Point Mutations in a Minibinder Against a DUF302 Protein

The target was a DUF302 domain-containing protein from Gammaproteobacteria.

Target sequence: MAMKTLKTILIVTLTTLILSACNMGSMMIHEEESHYDYGKTVETIKANAKATGWLVPKVYNFQASMLKHNQPDPGKISVLKLCKPEIAAQMLASDNNKYVSVMMPCSVSVYEKSDGKTYVASMNMGLMSKVMGSEVGPILKRVSEEDAEILSFLKEK

Starting binder sequence: SLFSRPRSPRQRRLAELLRRFAAVMAAGGSEENRRRADELERQLLDILEDSDDEDDNEEFNQRVLRKIQEFRRARQ

Predicted complex (target, then binder):
């Protein structure tokens, strides 16, 4: 009884830890299906960004990049870089906060999967805002709210 | 079609390079033509890989990419 109970507790504890680790990626990066095809999804994000004062300074087309470097064709996939200069200026005003530049401009990935459906992925800036401290946290909270507005079409029918 | 009037400087450059690519493909499979085709493909992919919002059009990009892949398959 006691030995089997201990083994059961250890197995359940280990299984719980494994399941928690498997879910960590979904907490850090949101992925959501788009109601639109790939092209319309990209253009809608760009239009919504512009409408809310965000720039899209770069779009990286990974399909073109992989073909250029003679790698397997990944299908349709791009990363859009989104920037609101006034928010970026707030973040970069202090040397202590410049390390956040590794995540700047904000990235939104748009890709088609083999099921023919289009997906959008982005960093969970809401979660990041809660763990990045008193100077960076409030700025990332604003980013989270504005990015959610840009991507709000994903939740509408 | 891809060869109708492009609307932006970037689209014009892509269309011009694609016309040259098609001409080299039609000229046959000599070693020199294969090298020219590879170089034109690389130039097209450089432009497609990285764009800004003002001159970018995703529908146009996808059409150019499909044509590049067709030409790549024809050379293999």
């Amino acid at each position: 009884m006691a030995m089997k109970t201990l083994k059961t507790i250890l197995i359940v504890t280990l299984t719980t830890l494994i399941l928690s680790a498997c879910n960590m990626g979904s907490m850090m990066i949101h992925e959501e299906e788009s109601h639109y095809d790939y092209g319309k999804t990209v253009e809608t994000i760009k239009a919504n960004a512009k409408a809310t004062g965000w720039l899209v300074p770069k779009v990286y087309n990974f399909q073109a990049s992989m073909l250029k470097h003679n790698q397997p064709d990944p299908g349709k996939i791009s990363v859009l870089k989104l920037c609101k200069p006034e928010i970026a200026a707030q973040m970069l005003a202090s040397d202590n906060n410049k390390y956040v530049s590794v995540m700047m401009p904000c990235s939104v990935s748009v890709y088609e999967k083999s099921d023919g459906k289009t997906y959008v992925a982005s960093m969970n800036m809401g979660l990041m805002s809660k763990v990045m401290g008193s100077e960076v946290g409030p700025i990332l909270k604003r980013v989270s709210e504005e990015d959610a507005e840009i991507l709000s079409f994903l939740k509408e029918k | 079609s891809l060869f109708s009037r492009p609307r932006s400087p970037r689209q014009r450059r892509l269309a011009e390079l694609l016309r040259r690519f098609a001409a080299v493909m039609a000229a046959g499979g000599s070693e020199e033509n294969r090298r020219r085709a590879d170089e034109l493909e690389r130039q097209l992919l450089d432009i497609l890989e990285d764009s800004d919002d003002e001159d970018d059009n995703e529908e146009f990009n996808q059409r150019v990419l499909r044509k590049i892949q067709e030409f790549r398959r024809a050379r293999q």

All structures here were predicted, and every verdict on binding was computed from their interfaces rather than measured.

1. The first mutant combined p.Asp53Ala and p.Glu58Ala and was computed to be favorable. In the binder's loop, Asp53 had only grazed target Val56, whereas alanine packed against it and made a backbone hydrogen bond to target Lys46. In helix 3, Ala58 gave up glutamate's hydrogen bond to target Tyr38 but settled against Gly39 and Val42. Removing an acid from beside target Glu43 may have eased repulsion, although neither mutation was tested alone. This mutant became the parent sequence.

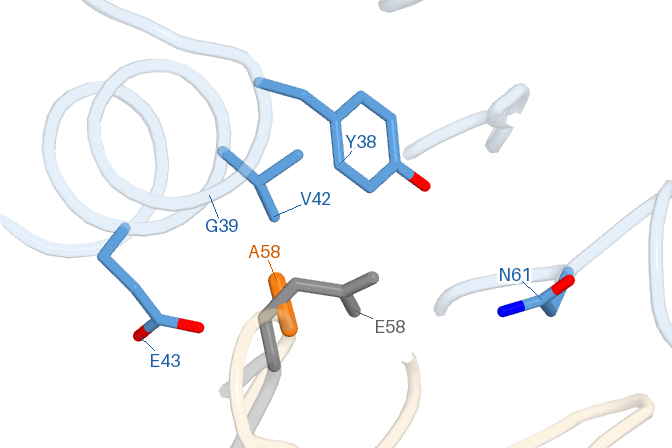
The p.Glu58Ala site near target Tyr38, Gly39, Val42 and Glu43, with the old side chain gray, the new one orange and target residues blue. Each close-up shows one of several predicted models, with close polar atoms joined by dashes; the text counts only contacts that most of the models share.

2. Together, p.Gln62Asp and p.Leu65Trp were computed to be strongly unfavorable. In the parent sequence, these helix 3 residues lay against the target, Gln62 at Tyr38, Gln63 and Lys76, and Leu65 at Gln63 and Ala64. The mutant could not be placed reliably. Aspartate may have been too short or tryptophan too bulky, and both were discarded.

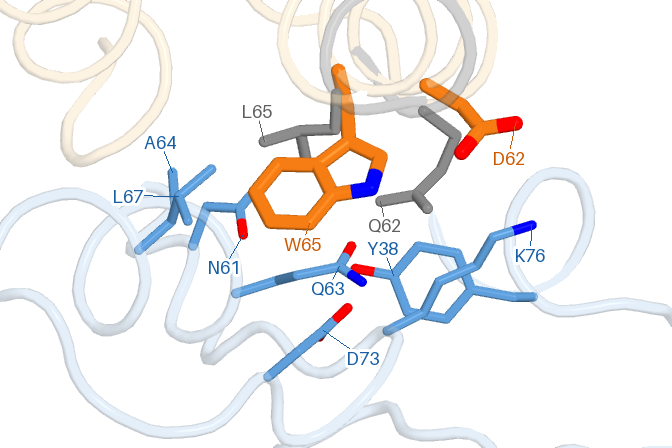
The p.Gln62Asp and p.Leu65Trp sites with target Tyr38, Gln63, Ala64 and Lys76.

3. The mutation p.Arg72Phe was computed to be highly unfavorable and was dropped. Arg72, in binder helix 3, had hydrogen-bonded to the backbone of target Leu67, which a phenyl ring cannot do. No trustworthy binding arrangement emerged, suggesting that this position needed a long, polar side chain.

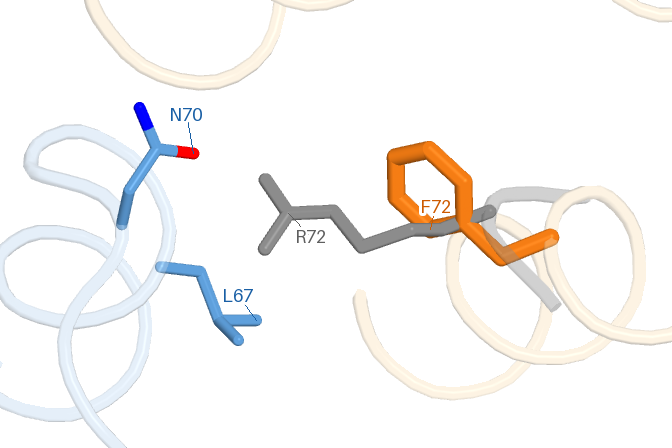
The p.Arg72Phe variant laid onto the earlier design's pose, beside target Leu67 and Asn70.

4. A large unfavorable effect was computed for p.Leu45Gly. From binder helix 2, leucine had rested on target Ala64, Leu67 and Lys68, while glycine only brushed Lys68. The mutation probably left this largely nonpolar patch uncovered, and glycine also tends to weaken helices. New contacts from binder Ile68 and Arg72 did not compensate, so leucine stayed.

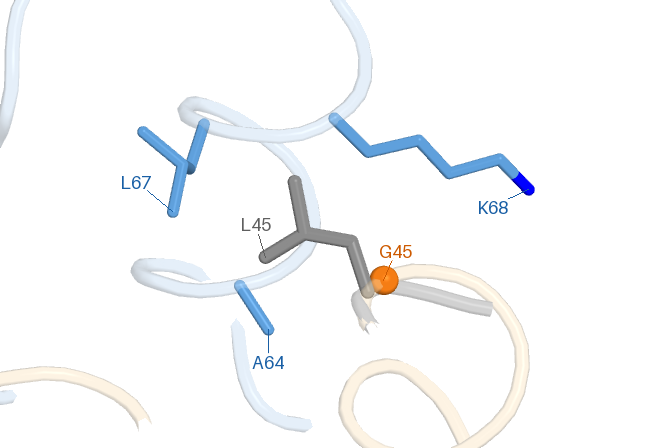
The p.Leu45Gly site facing target Ala64, Leu67 and Lys68.

5. The mutant carrying p.Arg42Tyr was computed to be favorable. Arg42, in binder helix 2, had made no lasting contact with the target, but tyrosine packed against target Lys68. An aromatic ring can lie along the hydrocarbon stem of a lysine without bringing a second positive charge close, which plausibly explained the gain. Tyr42 joined the parent sequence.

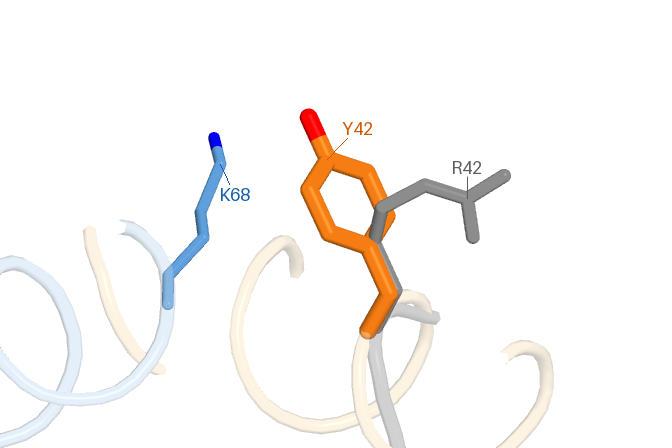
The p.Arg42Tyr site beside target Lys68.

6. Pairing p.Tyr42Asp with p.Glu54Asp was computed to be unfavorable. Although opposite in charge to target Lys68, the short Asp42 formed no stable contact with it. In the binder's loop, Asp54 lost the faint touch that glutamate had made with target Lys50. The missing ring seemed the likelier cause, given the previous mutant, and neither mutation was kept.

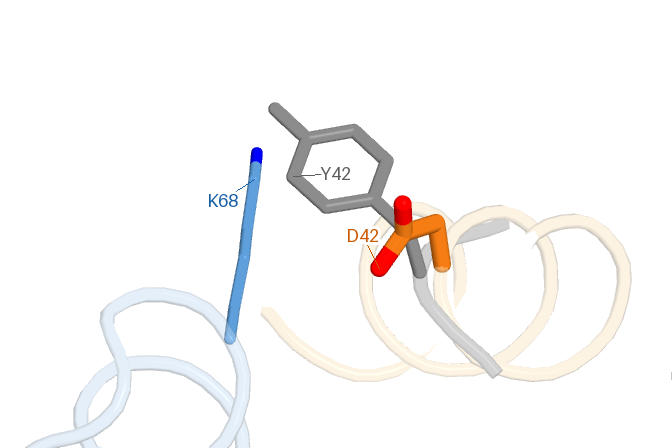
The p.Tyr42Asp site and target Lys68.

7. The combination of p.Leu45Met and p.Asp56Gln was computed to be markedly unfavorable. Methionine reached the same target residues as leucine. In the loop, Gln56 kept aspartate's backbone hydrogen bond to target Lys46 and its packing on Val59, but lost the salt bridge to Lys46. Farther away, binder Gln69 and Arg72 both let go of target Leu67. The changes in side-chain shape may have shifted helix 3, though neither could be blamed individually. The parent sequence was retained.

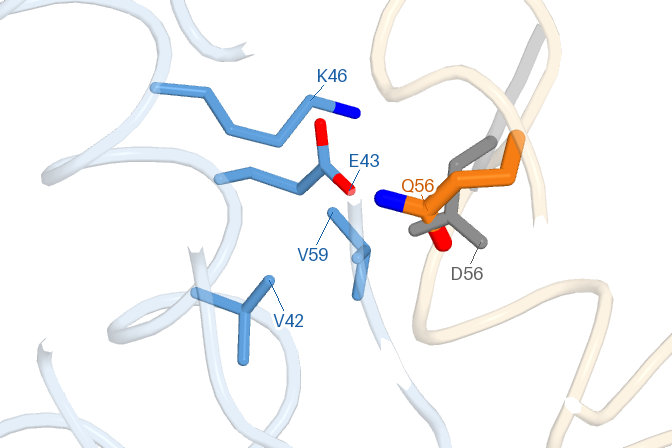
The p.Asp56Gln site among target Val42, Glu43, Lys46 and Val59.

8. The mutations p.Leu45Phe and p.Gln69Tyr were jointly computed to be unfavorable and were set aside. Phe45 still met target Ala64, Leu67 and Lys68. Tyr69, in helix 3, preserved glutamine's packing on target Leu67 and its hydrogen bond to Asp73, and added packing on Asp73. These contacts did not account for the decline, although the larger rings may have fitted less comfortably.

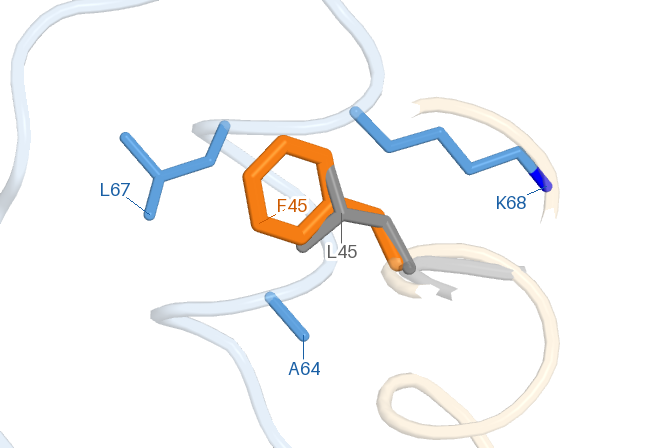
The p.Leu45Phe site against target Ala64, Leu67 and Lys68.

9. On its own, p.Asp56Ser was computed to be neutral. Serine maintained the loop's backbone hydrogen bond to target Lys46, while losing the salt bridge and the packing on target Val59. It also removed a negative charge from the vicinity of target Glu43, so lost attraction and relieved repulsion may have canceled. The missing salt bridge alone was therefore unlikely to explain mutant 7. Asp56 remained in the parent sequence.

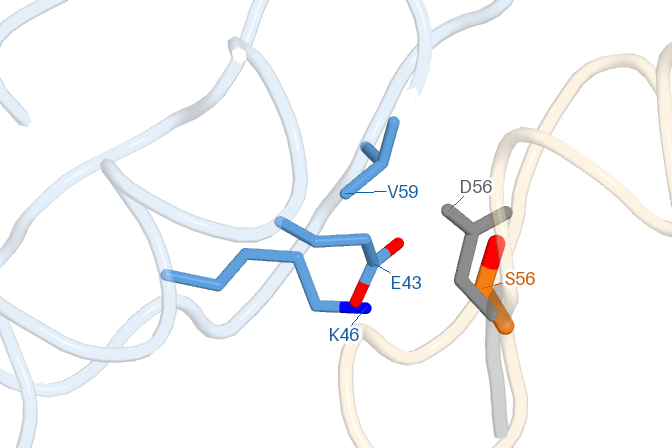
The p.Asp56Ser site with target Glu43, Lys46 and Val59.

10. Little net change was computed for p.Asp46Trp with p.Gln69Ile. In helix 2, Trp46 packed on target Lys68 as aspartate had, but could not form its salt bridge. Ile69 stayed against target Leu67 without glutamine's hydrogen bond to Asp73. Both polar interactions appeared dispensable, unless opposing effects had balanced out. Neither mutation was carried forward.

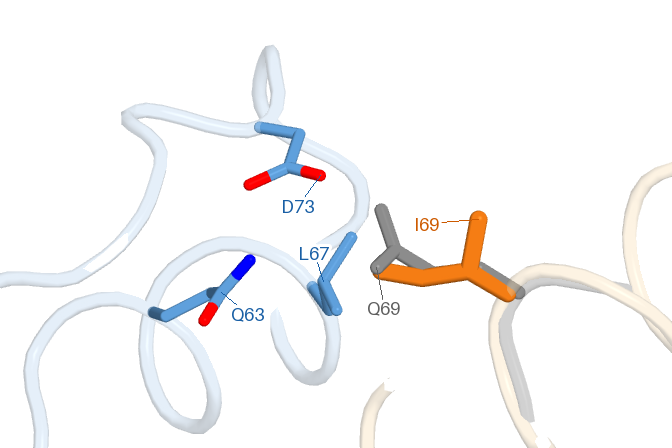
The p.Gln69Ile site near target Gln63, Leu67 and Asp73.

11. The mutant bearing p.Leu45Asn and p.Asp56Tyr was computed to be severely unfavorable. Its position on the target was too uncertain for contacts to be assigned. Asparagine put a polar amide where leucine had covered target Ala64 and Leu67, and tyrosine brought a large ring to the loop position beside target Lys46 and Val59. Either could have disrupted the fit, and the parent sequence stood.

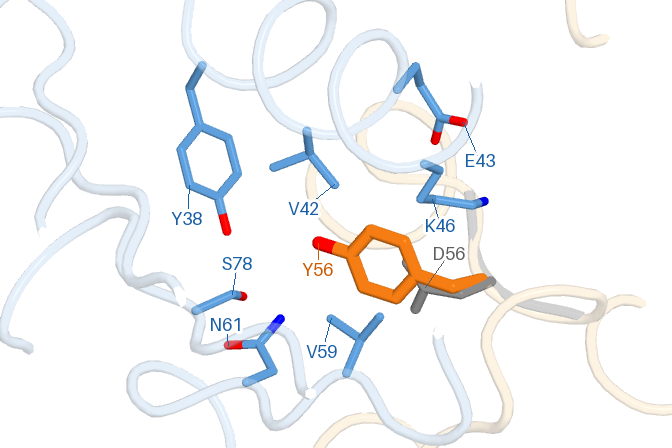
The p.Asp56Tyr site with target Tyr38, Val42, Glu43, Lys46 and Val59.

12. Introducing p.Leu65Ile and p.Gln69Leu was computed to be favorable. Packing at binder position 65 moved from target Ala64 to Gln63. Leu69 remained on target Leu67, a natural nonpolar partner, and gave up the hydrogen bond to Asp73. In the loop, binder Ala53 gained a backbone hydrogen bond with target Val56, while binder Asp52 lost a salt bridge to target Lys58. The same loop changes had accompanied neutral mutant 10, so a better fit along helix 3 seemed the likelier explanation. The pair entered the parent sequence with their separate contributions unknown.

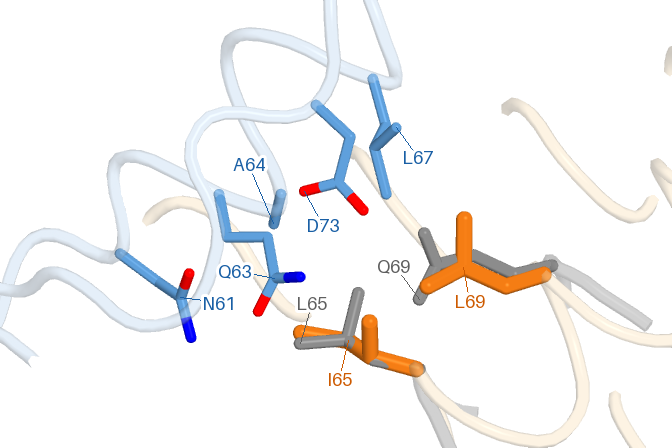
The p.Leu65Ile and p.Gln69Leu sites along target Gln63, Ala64, Leu67 and Asp73.

13. The effect of p.Glu49Met with p.Gln62Tyr was computed to be strongly unfavorable. Glu49, in binder helix 2, had hydrogen-bonded to target Tyr60 and Ser65 and formed a salt bridge with Lys68. Methionine preserved the packing and a backbone hydrogen bond to target Asn61, but none of those polar side-chain interactions. Tyr62 kept its contact with target Lys76 while losing Tyr38 and the hydrogen bond to Gln63. Losses at either site could have been responsible, and both mutations were rejected.

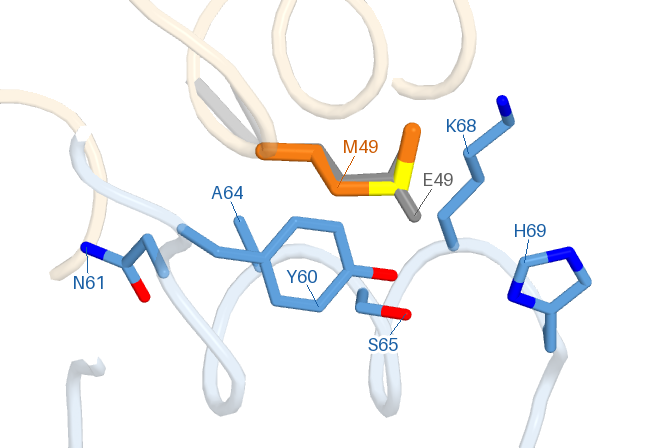
The p.Glu49Met site among target Tyr60, Asn61, Ser65 and Lys68.

14. The mutations p.Pro6Ala and p.Glu70Lys were computed to make essentially no difference. Position 6 lay in a loop near the binder's N-terminus and position 70 in helix 3. Neither engaged the target consistently before or after, which probably explained why even a charge reversal was tolerated. The parent sequence was unchanged.

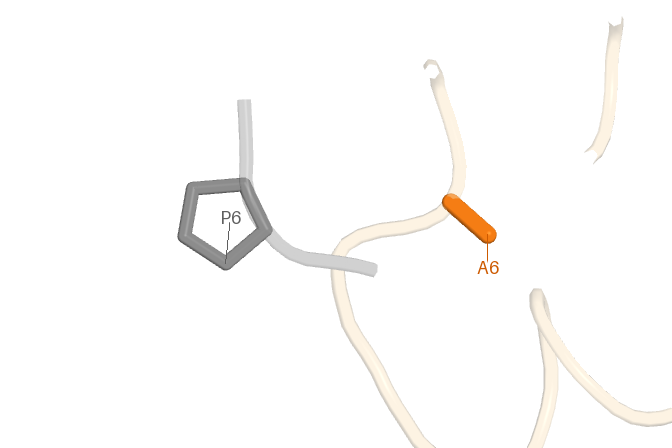
The p.Pro6Ala site, with the old binder laid onto the new pose and no target residue close enough to draw.

15. An unfavorable result was computed for p.Glu49His with p.Ser51Leu. Histidine hydrogen-bonded to target Lys68 but lacked glutamate's salt bridge and its hydrogen bonds to Tyr60 and Ser65. Leu51, in the loop, kept serine's backbone pairing with target Val59, yet nearby binder Ala53 lost its backbone hydrogen bonds to target Lys46 and Val56. A weaker polar network, a displaced loop or both could have been at fault, so Glu49 and Ser51 stayed.

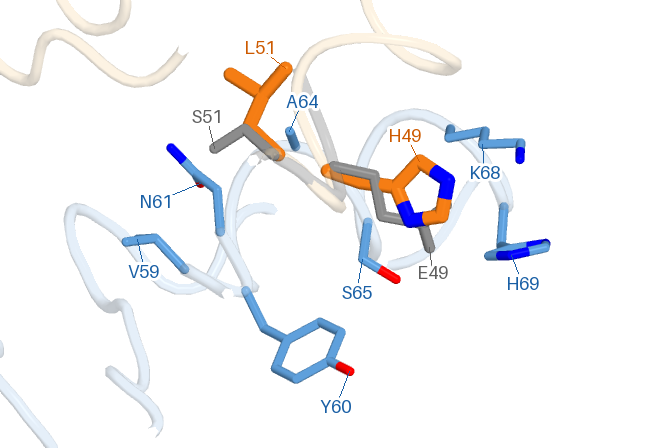
The p.Glu49His and p.Ser51Leu sites with target Val59, Tyr60, Asn61, Ser65 and Lys68.

16. The mutant with p.Ser51Asp and p.Asn57Glu was computed to be highly unfavorable. Direct contacts hardly changed: Asp51 still paired with the backbone of target Val59, and Glu57, like asparagine, only skimmed target Glu43 and Lys46. Their neighbors fared worse, as binder Ala53 lost its backbone bond to target Val56, and binder Asp56 lost its salt bridge to target Lys46 and its packing on Val59. Extra negative charge in an already acidic loop may have distorted it. The mutant was discarded.

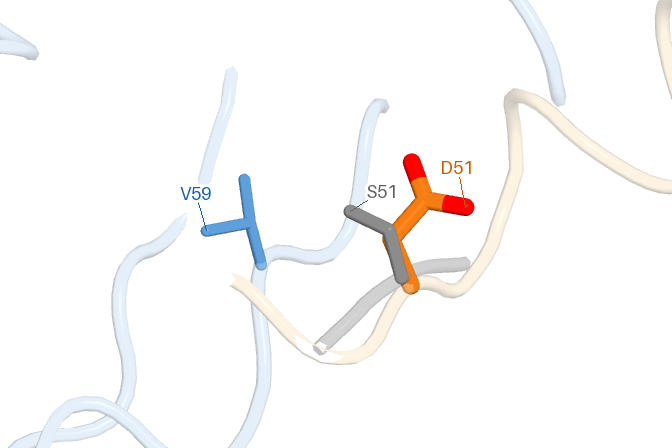
The p.Ser51Asp site beside target Val59.

17. The mutation p.Arg12Lys was computed to be neutral. It preserved a positive charge in binder helix 1, at a position where neither side chain had a persistent target partner. Little effect would be expected from such an exchange, and arginine was retained.

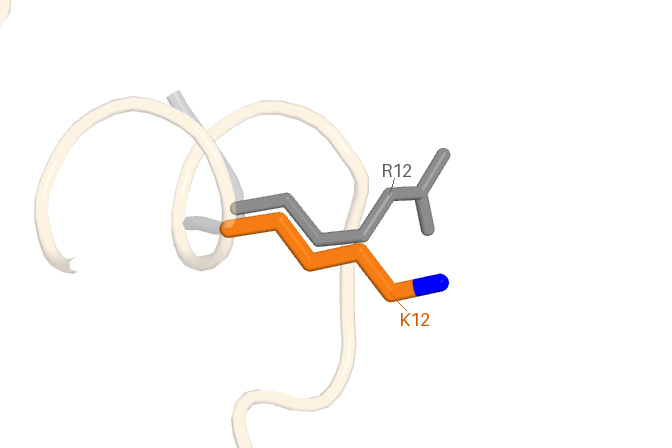
The p.Arg12Lys site, with no target residue near enough to be shown.

18. Combining p.Ile65Phe and p.Lys67Ile was computed to be unfavorable. Phenylalanine spread beyond isoleucine's contact with target Gln63 to reach Asn61, Ala64 and Leu67. Binder position 67, also in helix 3, stayed clear of the interface, and binder Ala53 lost its backbone bond to target Val56. Broader contact thus brought no net benefit, perhaps because the ring crowded the site, though an effect of Ile67 on the binder itself could not be excluded. Neither mutation was adopted.

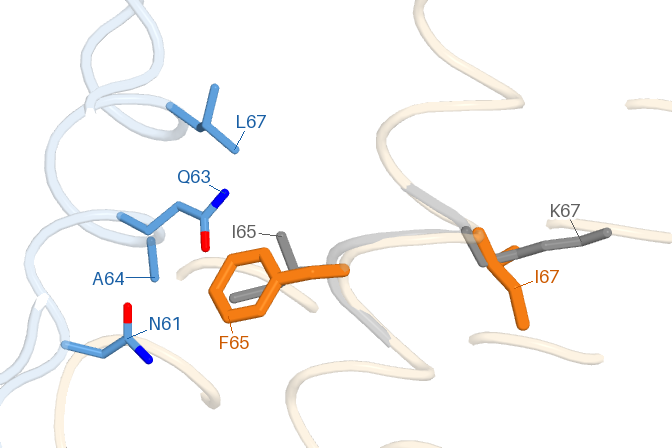
The p.Ile65Phe and p.Lys67Ile mutant with target Asn61, Gln63, Ala64 and Leu67.

The best design was mutant 12, which carried p.Arg42Tyr, p.Asp53Ala, p.Glu58Ala, p.Leu65Ile and p.Gln69Leu. It was computed to be far more favorable than the starting binder, and its interface was predicted with confidence.

Final binder sequence: SLFSRPRSPRQRRLAELLRRFAAVMAAGGSEENRRRADELEYQLLDILEDSDAEDDNAEFNQRVIRKILEFRRARQ

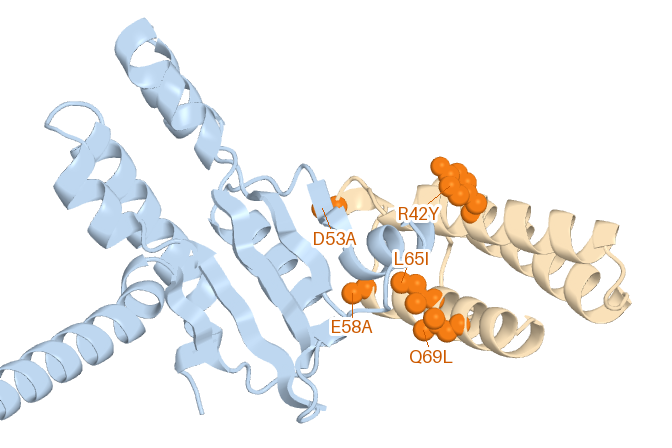
The whole final complex, with the target pale blue, the binder pale orange and side chains that differ from the start shown as orange spheres.

Against the target helix bearing Gln63, Ala64, Leu67 and Lys68, the predictions favored medium-sized aliphatic side chains at binder Leu45, Ile65 and Leu69, together with the aromatic ring of Tyr42 on target Lys68. They also favored keeping well-placed polar groups: binder Glu49 for target Tyr60, Ser65 and Lys68, binder Gln62 for target Gln63, and binder Arg72 for the backbone of target Leu67. Along the target's Val59 strand and the helix bearing Glu43 and Lys46, the preferred binder had small residues at Ser51, Ala53 and Ala58 and a short one at position 56, all making backbone hydrogen bonds.

The predictions argued against replacing Leu45 or Arg72, stripping the polar side-chain bonds from Glu49 or Gln62, placing large rings at position 65, and adding acids to the loop. Only the warnings about Gly45 and Phe72 rested on single mutations, and the rest were inferred from pairs. Overall, the models favored a snug fit over sheer bulk, with the loop's backbone bonds to the target left intact.